# Mutating a helical minibinder against a bacterial GIY-YIG domain-containing protein

The site on this bacterial GIY-YIG domain-containing protein posed a mixed chemical problem. Aliphatic and aromatic side chains lay along a helix beside polar loops, with charges of both signs nearby. A binder covering such a surface has to compensate the polar groups it takes out of water.

Target sequence: MTAMSMPSCDELSAIDDIYHSYNERRRSSRNVAGIRKDSDHHNVYVVYLRNPKKDGRAGYYVGMTGLSPERRFENHKNGVKAARVVKRCGERLVPKLYAHLNPMPYAKAKEMEVFLADSLRKRGYVVYGGH

Starting minibinder, 82 residues: SIAAALRGLFQRAAGVIERFRQKGAPEEYLAESVRLHDKGTAILSVIEANGPDPDLEDQAFDTLKDLIDLLKEIAEEPLANQ

The two are predicted to dock like this:
């Protein structure tokens, strides 16, 4: 893994583990309430790709982000944590494919990213990302 | 207390934000991380001043989860080689 910092990844995992411990205790103590809203801070998105295989055919890129899809696409186009295919070939977002799904929790966004990419591939489209 | 435990986690997360900044993480990600941190600690300050409040505690937990998840996204590498 080529994370930004090895100690930061370990520390983040530790923070996450402690968070879950306290969160489980909190949820147990409030069992009477039943349903708790999940935090919804992440988004999935789809980018239309112009001719990514240089054979005249369109493609799609599927991703997820804690930023707005518009900001994330702009970052791709500017080379900031960019997928090369999106920087080179990304033409526009395709909100009709994802807007109704957003926002959602991080774990759900990771699952939906995979599901959406697989769904598009099963329909015969060339799809990048989605993993 | 729950507020004290959460404040400790926000403090540790602030350390992660600063390490990512020193390693050149994108400004938009850092700015959003700081916003979530500041929102969470402000909620905790209200709890500390006024006493426990289940709704505010829920908001603090949710804010911290959002921050942790965004920091995880910063740590991940995109598949730029495709």
């Amino acid at each position: 893994m080529t994370a930004m910092s090895m100690p930061s990844c370990d520390e983040l995992s530790a923070i996450d583990d402690i968070y879950h411990s306290y969160n489980e205790r909190r949820r147990s103590s409030r069992n009477v309430a039943g349903i708790r809203k999940d935090s919804d801070h992440h988004n999935v998105y789809v980018v239309y790709l112009r001719n990514p295989k240089k054979d005249g055919r369109a493609g799609y890129y599927v991703g997820m982000t804690g930023l707005s899809p518009e900001r994330r696409f702009e970052n791709h186009k500017n080379g900031v944590k960019a997928a090369r295919v999106v920087k080179r070939c990304g033409e526009r977002l395709v909100p009709k494919l994802y807007a109704h799904l957003n926002p959602m929790p991080y774990a759900k966004a990771k699952e939906m990213e995979v599901f959406l990419a697989d769904s598009l591939r099963k329909r015969g489209y060339v799809v990048y990302g989605g993993h | 207390s729950i507020a004290a435990a959460l404040r400790g986690l926000f403090q540790r997360a602030a350390g992660v934000i600063e390490r990512f900044r020193q390693k050149g993480a994108p400004e938009e990600y850092l700015a959003e991380s700081v916003r979530l941190h500041d929102k969470g600690t402000a909620i905790l300050s209200v709890i500390e001043a006024n006493g426990p409040d289940p709704d505010l505690e829920d908001q603090a937990f949710d804010t911290l989860k959002d921050l942790i998840d965004l920091l995880k996204e910063i740590a991940e590498e995109p598949l730029a080689n495709q």

All structures and binding outcomes here were computed, and none was measured in an assay. Each design was made from the current lead, the best binder up to that point, and compared with it.

## Helix 3 against target Y19 and Y106

The first design carried L64V, shortening a leucine in binder helix 3 that rested against target Y19. With L64V applied, predicted binding was maintained, and the starting binder remained the current lead. Valine still reached Y19, which suggested that a smaller aliphatic side chain sufficed.

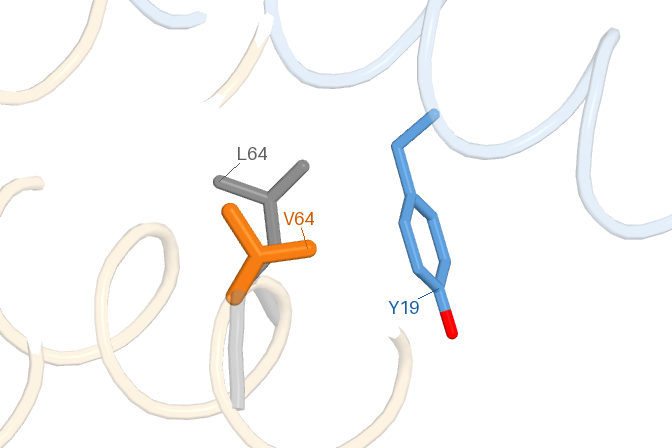
Binder mutation L64V beside target Y19, with the old side chain in gray, the new one in orange and target residues in blue. Here and below, any dashes link polar atoms that lie close in one sampled model; some don't hold up in repeat predictions, and the text doesn't count them.

D69N removed the charge from a helix 3 aspartate that lay against target Y106. When this mutation was made, computed binding stayed put, and it was not kept. The similarly sized asparagine preserved the Y106 contact, so the charge seemed dispensable in this background.

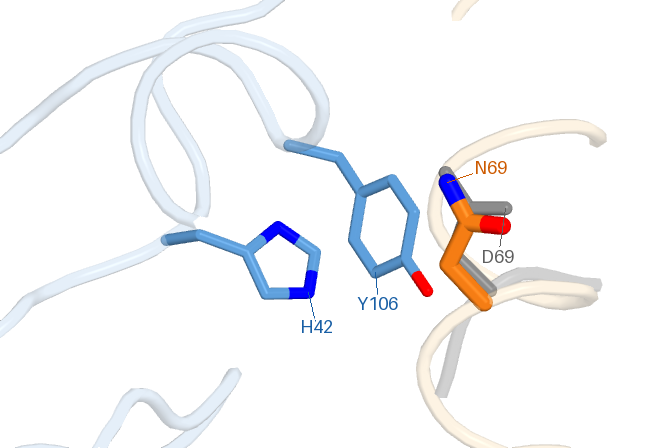
Binder mutation D69N with target H42 and Y106.

## Helix 1 and the target's N-terminal region

R19T/F20D altered binder helix 1, where R19 grazed target S8 and E11, and F20 leaned on target M4 and S8. The pair likely made the binder neither tighter nor looser in the model, and was set aside. T19 only brushed S8, while D20 hydrogen-bonded to it. A polar contact may have offset the lost aromatic packing, although the mutations were not separated.

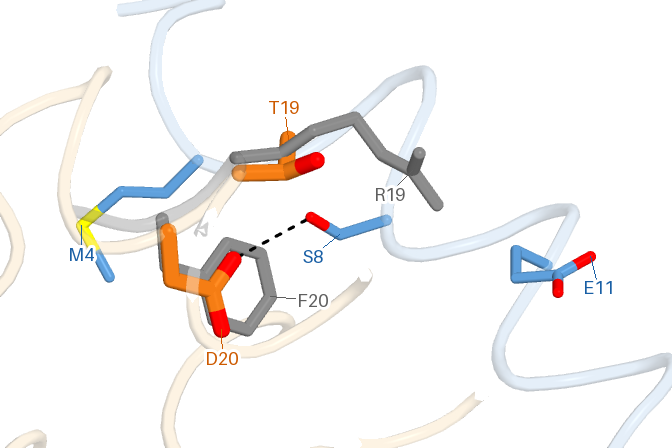
Binder mutations R19T/F20D with target M4, S8 and E11.

## The two ends of helix 3

D62S replaced a binder aspartate that formed a salt bridge with target R36 and met target S39 through packing and a backbone hydrogen bond. What happened to predicted binding was that it went up, and this design became the current lead. S62 hydrogen-bonded to the backbone of target D38, and binder D69 gained a hydrogen bond to target S39. A small neutral residue may have fitted this aspartate-bearing loop better in that background, but other contacts were lost and the cause was uncertain.

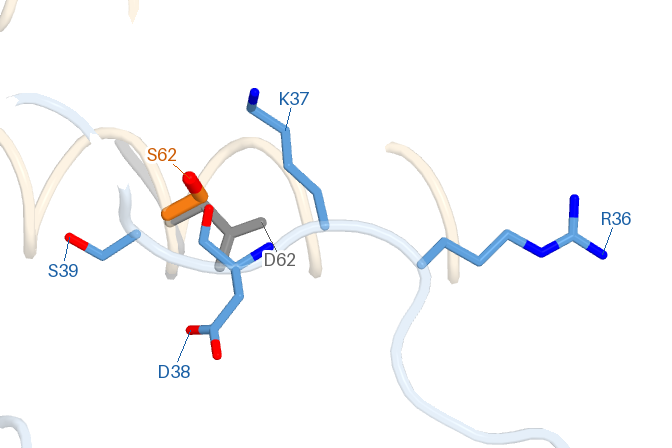
Binder mutation D62S with target R36, K37, D38 and S39.

At the far end of helix 3, P78F replaced a proline that scarcely reached target T2 and K81. With P78F applied, modelled binding was enhanced, and the current lead became D62S/P78F. The new ring lay against target K81, while binder D69 gained a hydrogen bond to the backbone of target Y106 and binder E73 gained packing with target M64 and Y106. Phenylalanine could have covered the lysine's aliphatic stem, and removing proline may also have steadied the helix end.

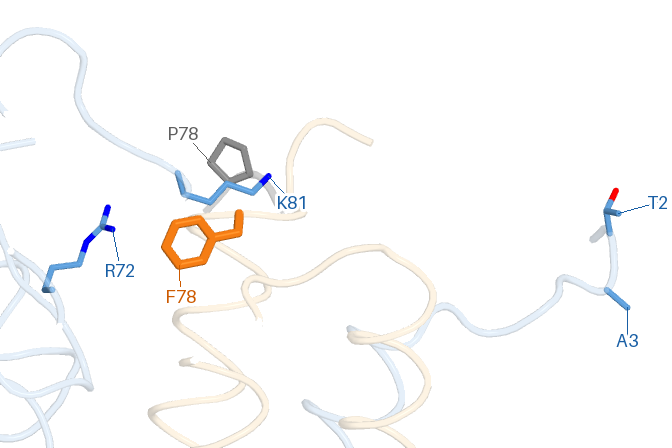
Binder mutation P78F with target T2, A3, R72 and K81.

D58E lengthened an acid early in helix 3 that formed salt bridges with target R26 and R30. When it was made, predicted binding held level, and the current lead was unchanged. E58 kept the R26 bridge and exchanged the one to R30 for packing against target R36, apparently an even trade.

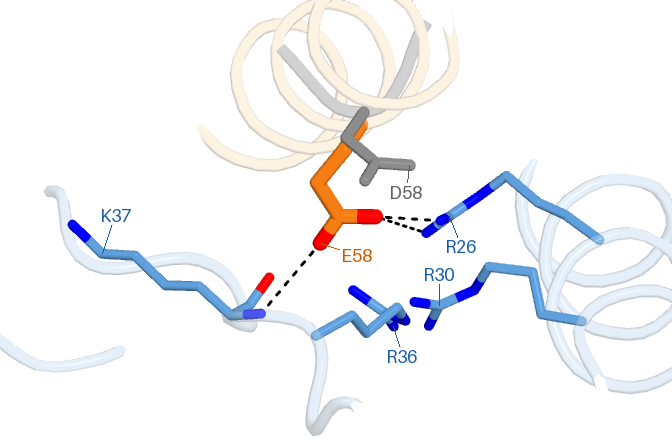
Binder mutation D58E with target R26, R30, R36 and K37.

## The center of the interface and helix 2

F61Y/K65Y put tyrosines at two helix 3 positions. Binder F61 had nestled among target Y19, Y22, N23 and R26, with a backbone hydrogen bond to Y19, and binder K65 had touched target Y19 and S39. The pair made for a far looser predicted binder than the current lead and was discarded. The complex could not be modelled reliably, so no new contacts could be assigned. Crowding around Y19 was plausible, but neither mutation could be singled out.

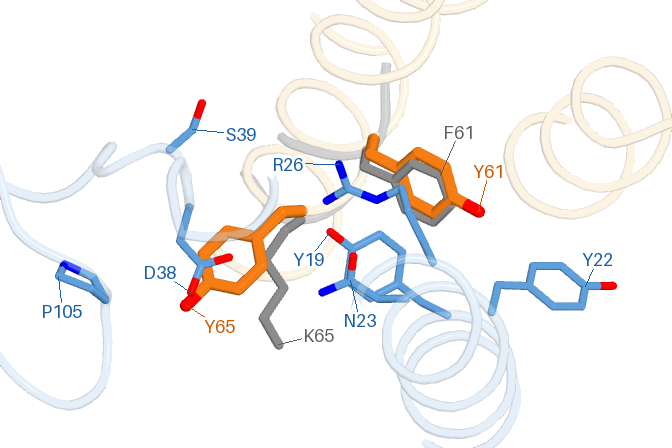
Binder mutations F61Y/K65Y with target residues including Y19, Y22, N23, R26 and S39.

E28K/D66H replaced two binder acids. E28, in helix 2, had formed a salt bridge with target R71 and a hydrogen bond with N75. D66, in helix 3, had hydrogen-bonded to target S39 and the D40 backbone while touching H41. What happened to computed binding was that it fell sharply, and the pair was dropped. Neither new residue held a stable contact, the binder shifted, and its Y29 lost target T65 and L67. Repulsion between K28 and R71, loss of the loop hydrogen bonds, or both may have been responsible.

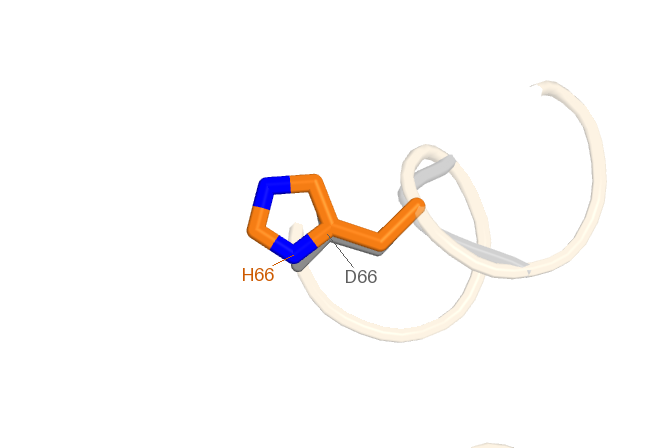
Binder mutation D66H, with the old binder overlaid on the new pose and no target residue near enough to draw.

D69N was then made in the D62S/P78F background, where binder D69 touched target Y106 and hydrogen-bonded to its backbone and to target S39. With D69N applied, predicted binding was greatly reduced, so the aspartate stayed. N69 retained the packing but neither hydrogen bond. Those bonds were absent from the starting binder, which probably explained why the same mutation had been harmless there.

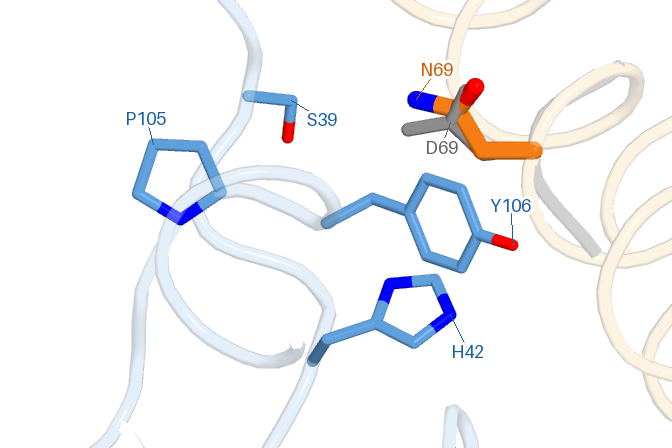
Binder mutation D69N with target S39, H42, P105 and Y106.

## The rim of the interface

S62D restored the original aspartate where the binder's serine now only skimmed target D38. When this reversal was made, modelled binding stayed put, and the current lead kept serine. D62 made glancing contact with target K37 and S39, without its former salt bridge. Serine's earlier advantage thus appeared to depend on the background, for reasons the contacts did not settle.

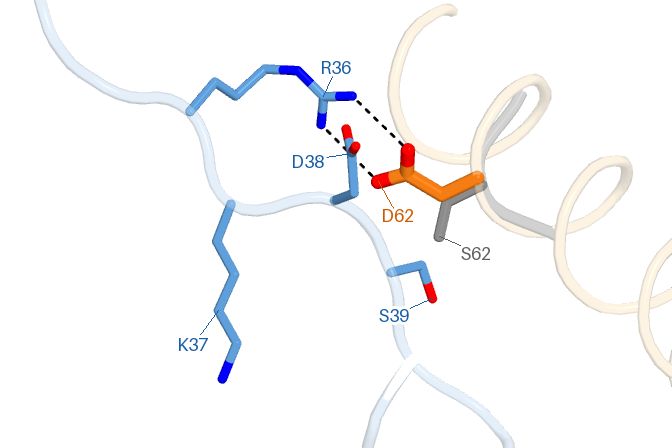
Binder mutation S62D with target R36, K37, D38 and S39.

R19K exchanged basic residues in helix 1, where the arginine now rested on target S8. The resulting binder was predicted to be neither tighter nor looser, and was not adopted. Lysine hardly reached S8. Together with the earlier threonine design, this suggested that binder position 19 contributed little.

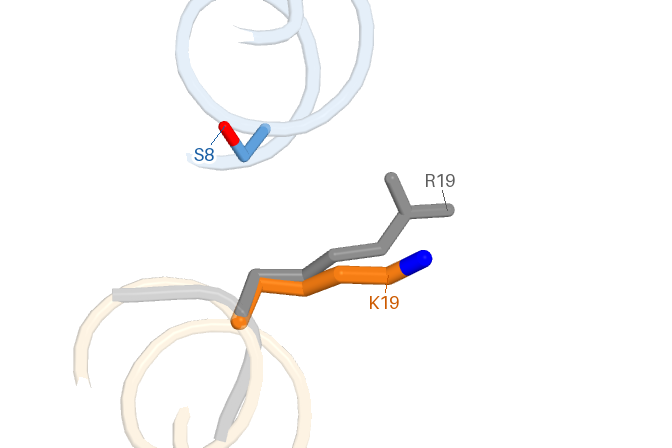
Binder mutation R19K with target S8.

## Charged and nonpolar contacts along helix 3

E76S shortened a binder glutamate that lay against target Y106, hydrogen-bonded to it and formed a salt bridge with target K110. What happened to predicted binding was that it went down, and the glutamate was retained. S76 only grazed Y106, and binder D69 lost its bond to the Y106 backbone. Serine presumably lacked both the reach and the charge for this patch.

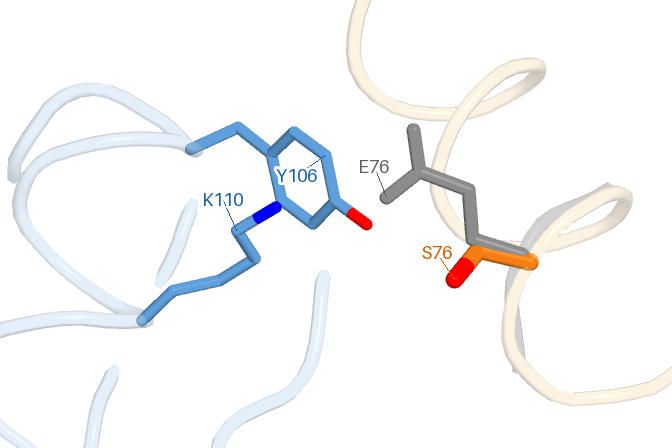
Binder mutation E76S with target Y106 and K110.

E73K reversed the charge of a binder residue that hydrogen-bonded to target H42 and the G66 backbone while touching target M64, T65 and Y106. With E73K applied, computed binding was severely reduced, and the design was rejected. K73 found no lasting partner, the binder moved, and its E28 lost target R71 and N75. A lysine ammonium group cannot accept hydrogen bonds as a carboxylate does, which probably removed an anchor.

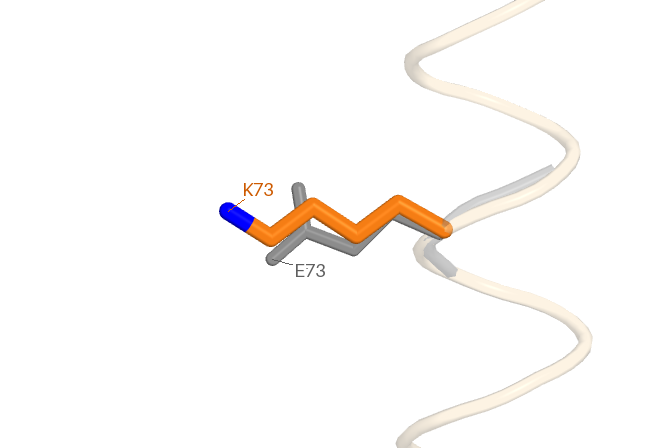
Binder mutation E73K, with the old binder overlaid on the new pose and no target residue near enough to draw.

D58E/E77R changed both ends of helix 3, where binder D58 paired with target R26 and R30, and binder E77 touched target M64. When these mutations were made, predicted binding went up, and both entered the current lead. E58 formed salt bridges with target R26 and R36, and R77 formed one with target E113. Because D58E alone had been neutral in the same background, the gain probably depended on placing a positive charge near E113. E77R was not tried alone, however, so a joint effect remained possible.

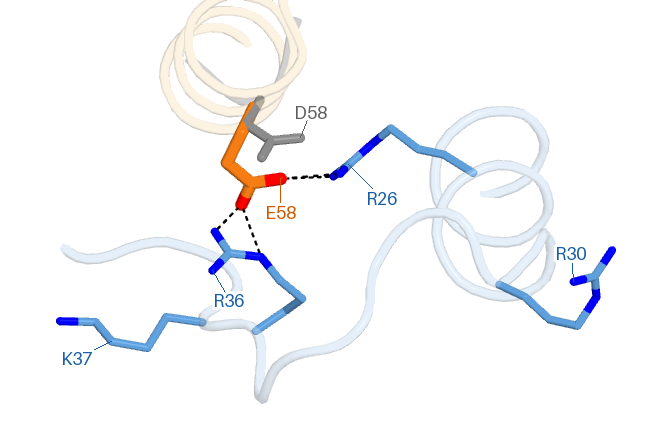
Binder mutation D58E from the paired design, with target R26, R30, R36 and K37.

K65E reversed the charge of the binder lysine lying against target Y19 and S39. It produced a far looser binder in the model and was not carried forward. E65 still touched Y19 and even hydrogen-bonded to it, although the S39 contact was gone. These contacts did not explain so large a loss. One possibility was repulsion from acids in the target loop around S39.

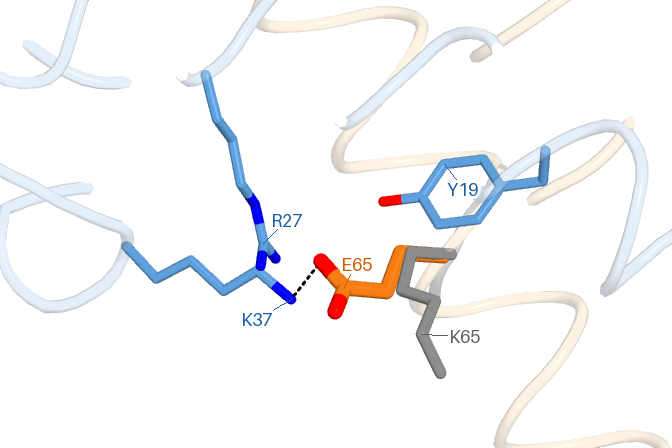
Binder mutation K65E with target Y19, R27 and K37, with the old binder overlaid on the new pose.

K72Y replaced a binder lysine that stretched across target L12, D16 and Y106 and formed a salt bridge with D16. What happened to predicted binding was that it dropped steeply, so the lysine stayed. The binder sat differently, with Y72 against target L12, I15 and Y19 and hydrogen-bonded to D16. A bulky neutral ring apparently could not stand in for a flexible chain with a charged tip.

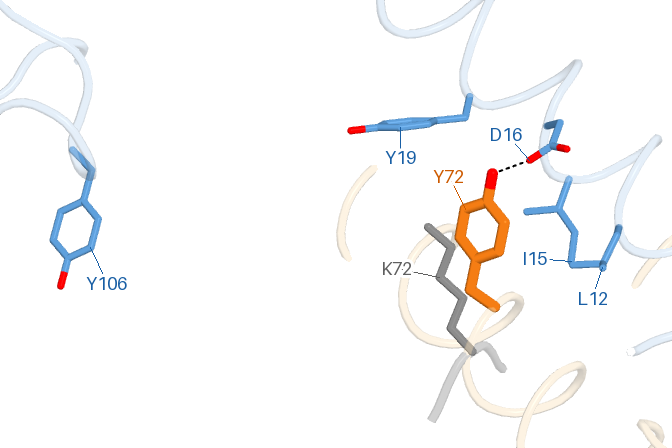
Binder mutation K72Y with target L12, I15, D16, Y19 and Y106.

L64M substituted an unbranched side chain for the binder leucine beside target Y19. With L64M applied, modelled binding was maintained, and the current lead stood. Methionine contacted Y19 as leucine and valine had, consistent with a position that tolerated varied nonpolar shapes.

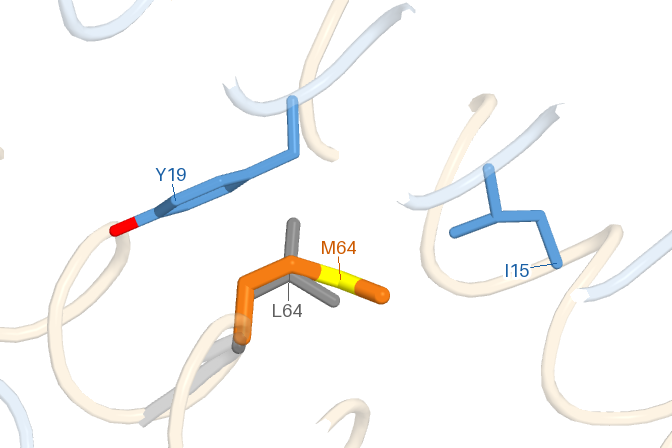
Binder mutation L64M with target I15 and Y19.

## The interface as a whole

The best design carried D58E/D62S/E77R/P78F. Its predicted binding was far better than that of the starting binder, and its interface was modelled with confidence.

Final sequence: SIAAALRGLFQRAAGVIERFRQKGAPEEYLAESVRLHDKGTAILSVIEANGPDPDLEEQAFSTLKDLIDLLKEIAERFLANQ

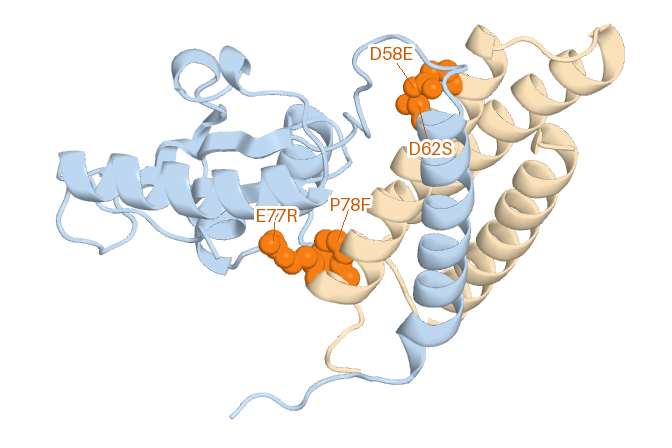
The final complex, with the target in pale blue, the binder in pale orange and side chains that differ from the start as orange spheres.

The predictions favored a binder whose helix 3 carried most of the interface. Nonpolar binder residues F61, L64, I68 and L71, joined by A5 and L9 from helix 1, covered the target helix from L12 to R26. Around them, the models favored binder acids at 69 for target S39 and the Y106 backbone, at 73 for target H42 and the G66 backbone, and at 76 for target Y106 and K110. Lysine was preferred at binder positions 65 and 72, the latter pairing with target D16. At the helix ends, phenylalanine at 78 suited target K81, and arginine at 77, together with glutamate at 58, complemented target E113, R26 and R36.

Binder positions 19, 20 and 64 tolerated the mutations tried, as did 62 once F78 was present. The predictions argued against reversing the charge at 65 or 73, shortening 76 to serine, placing tyrosine at 72, and neutralizing 69 once it held its hydrogen bonds. They also disfavored F61Y/K65Y and E28K/D66H as pairs, supporting retention of the binder's phenylalanine at 61 and acids at 28 and 66.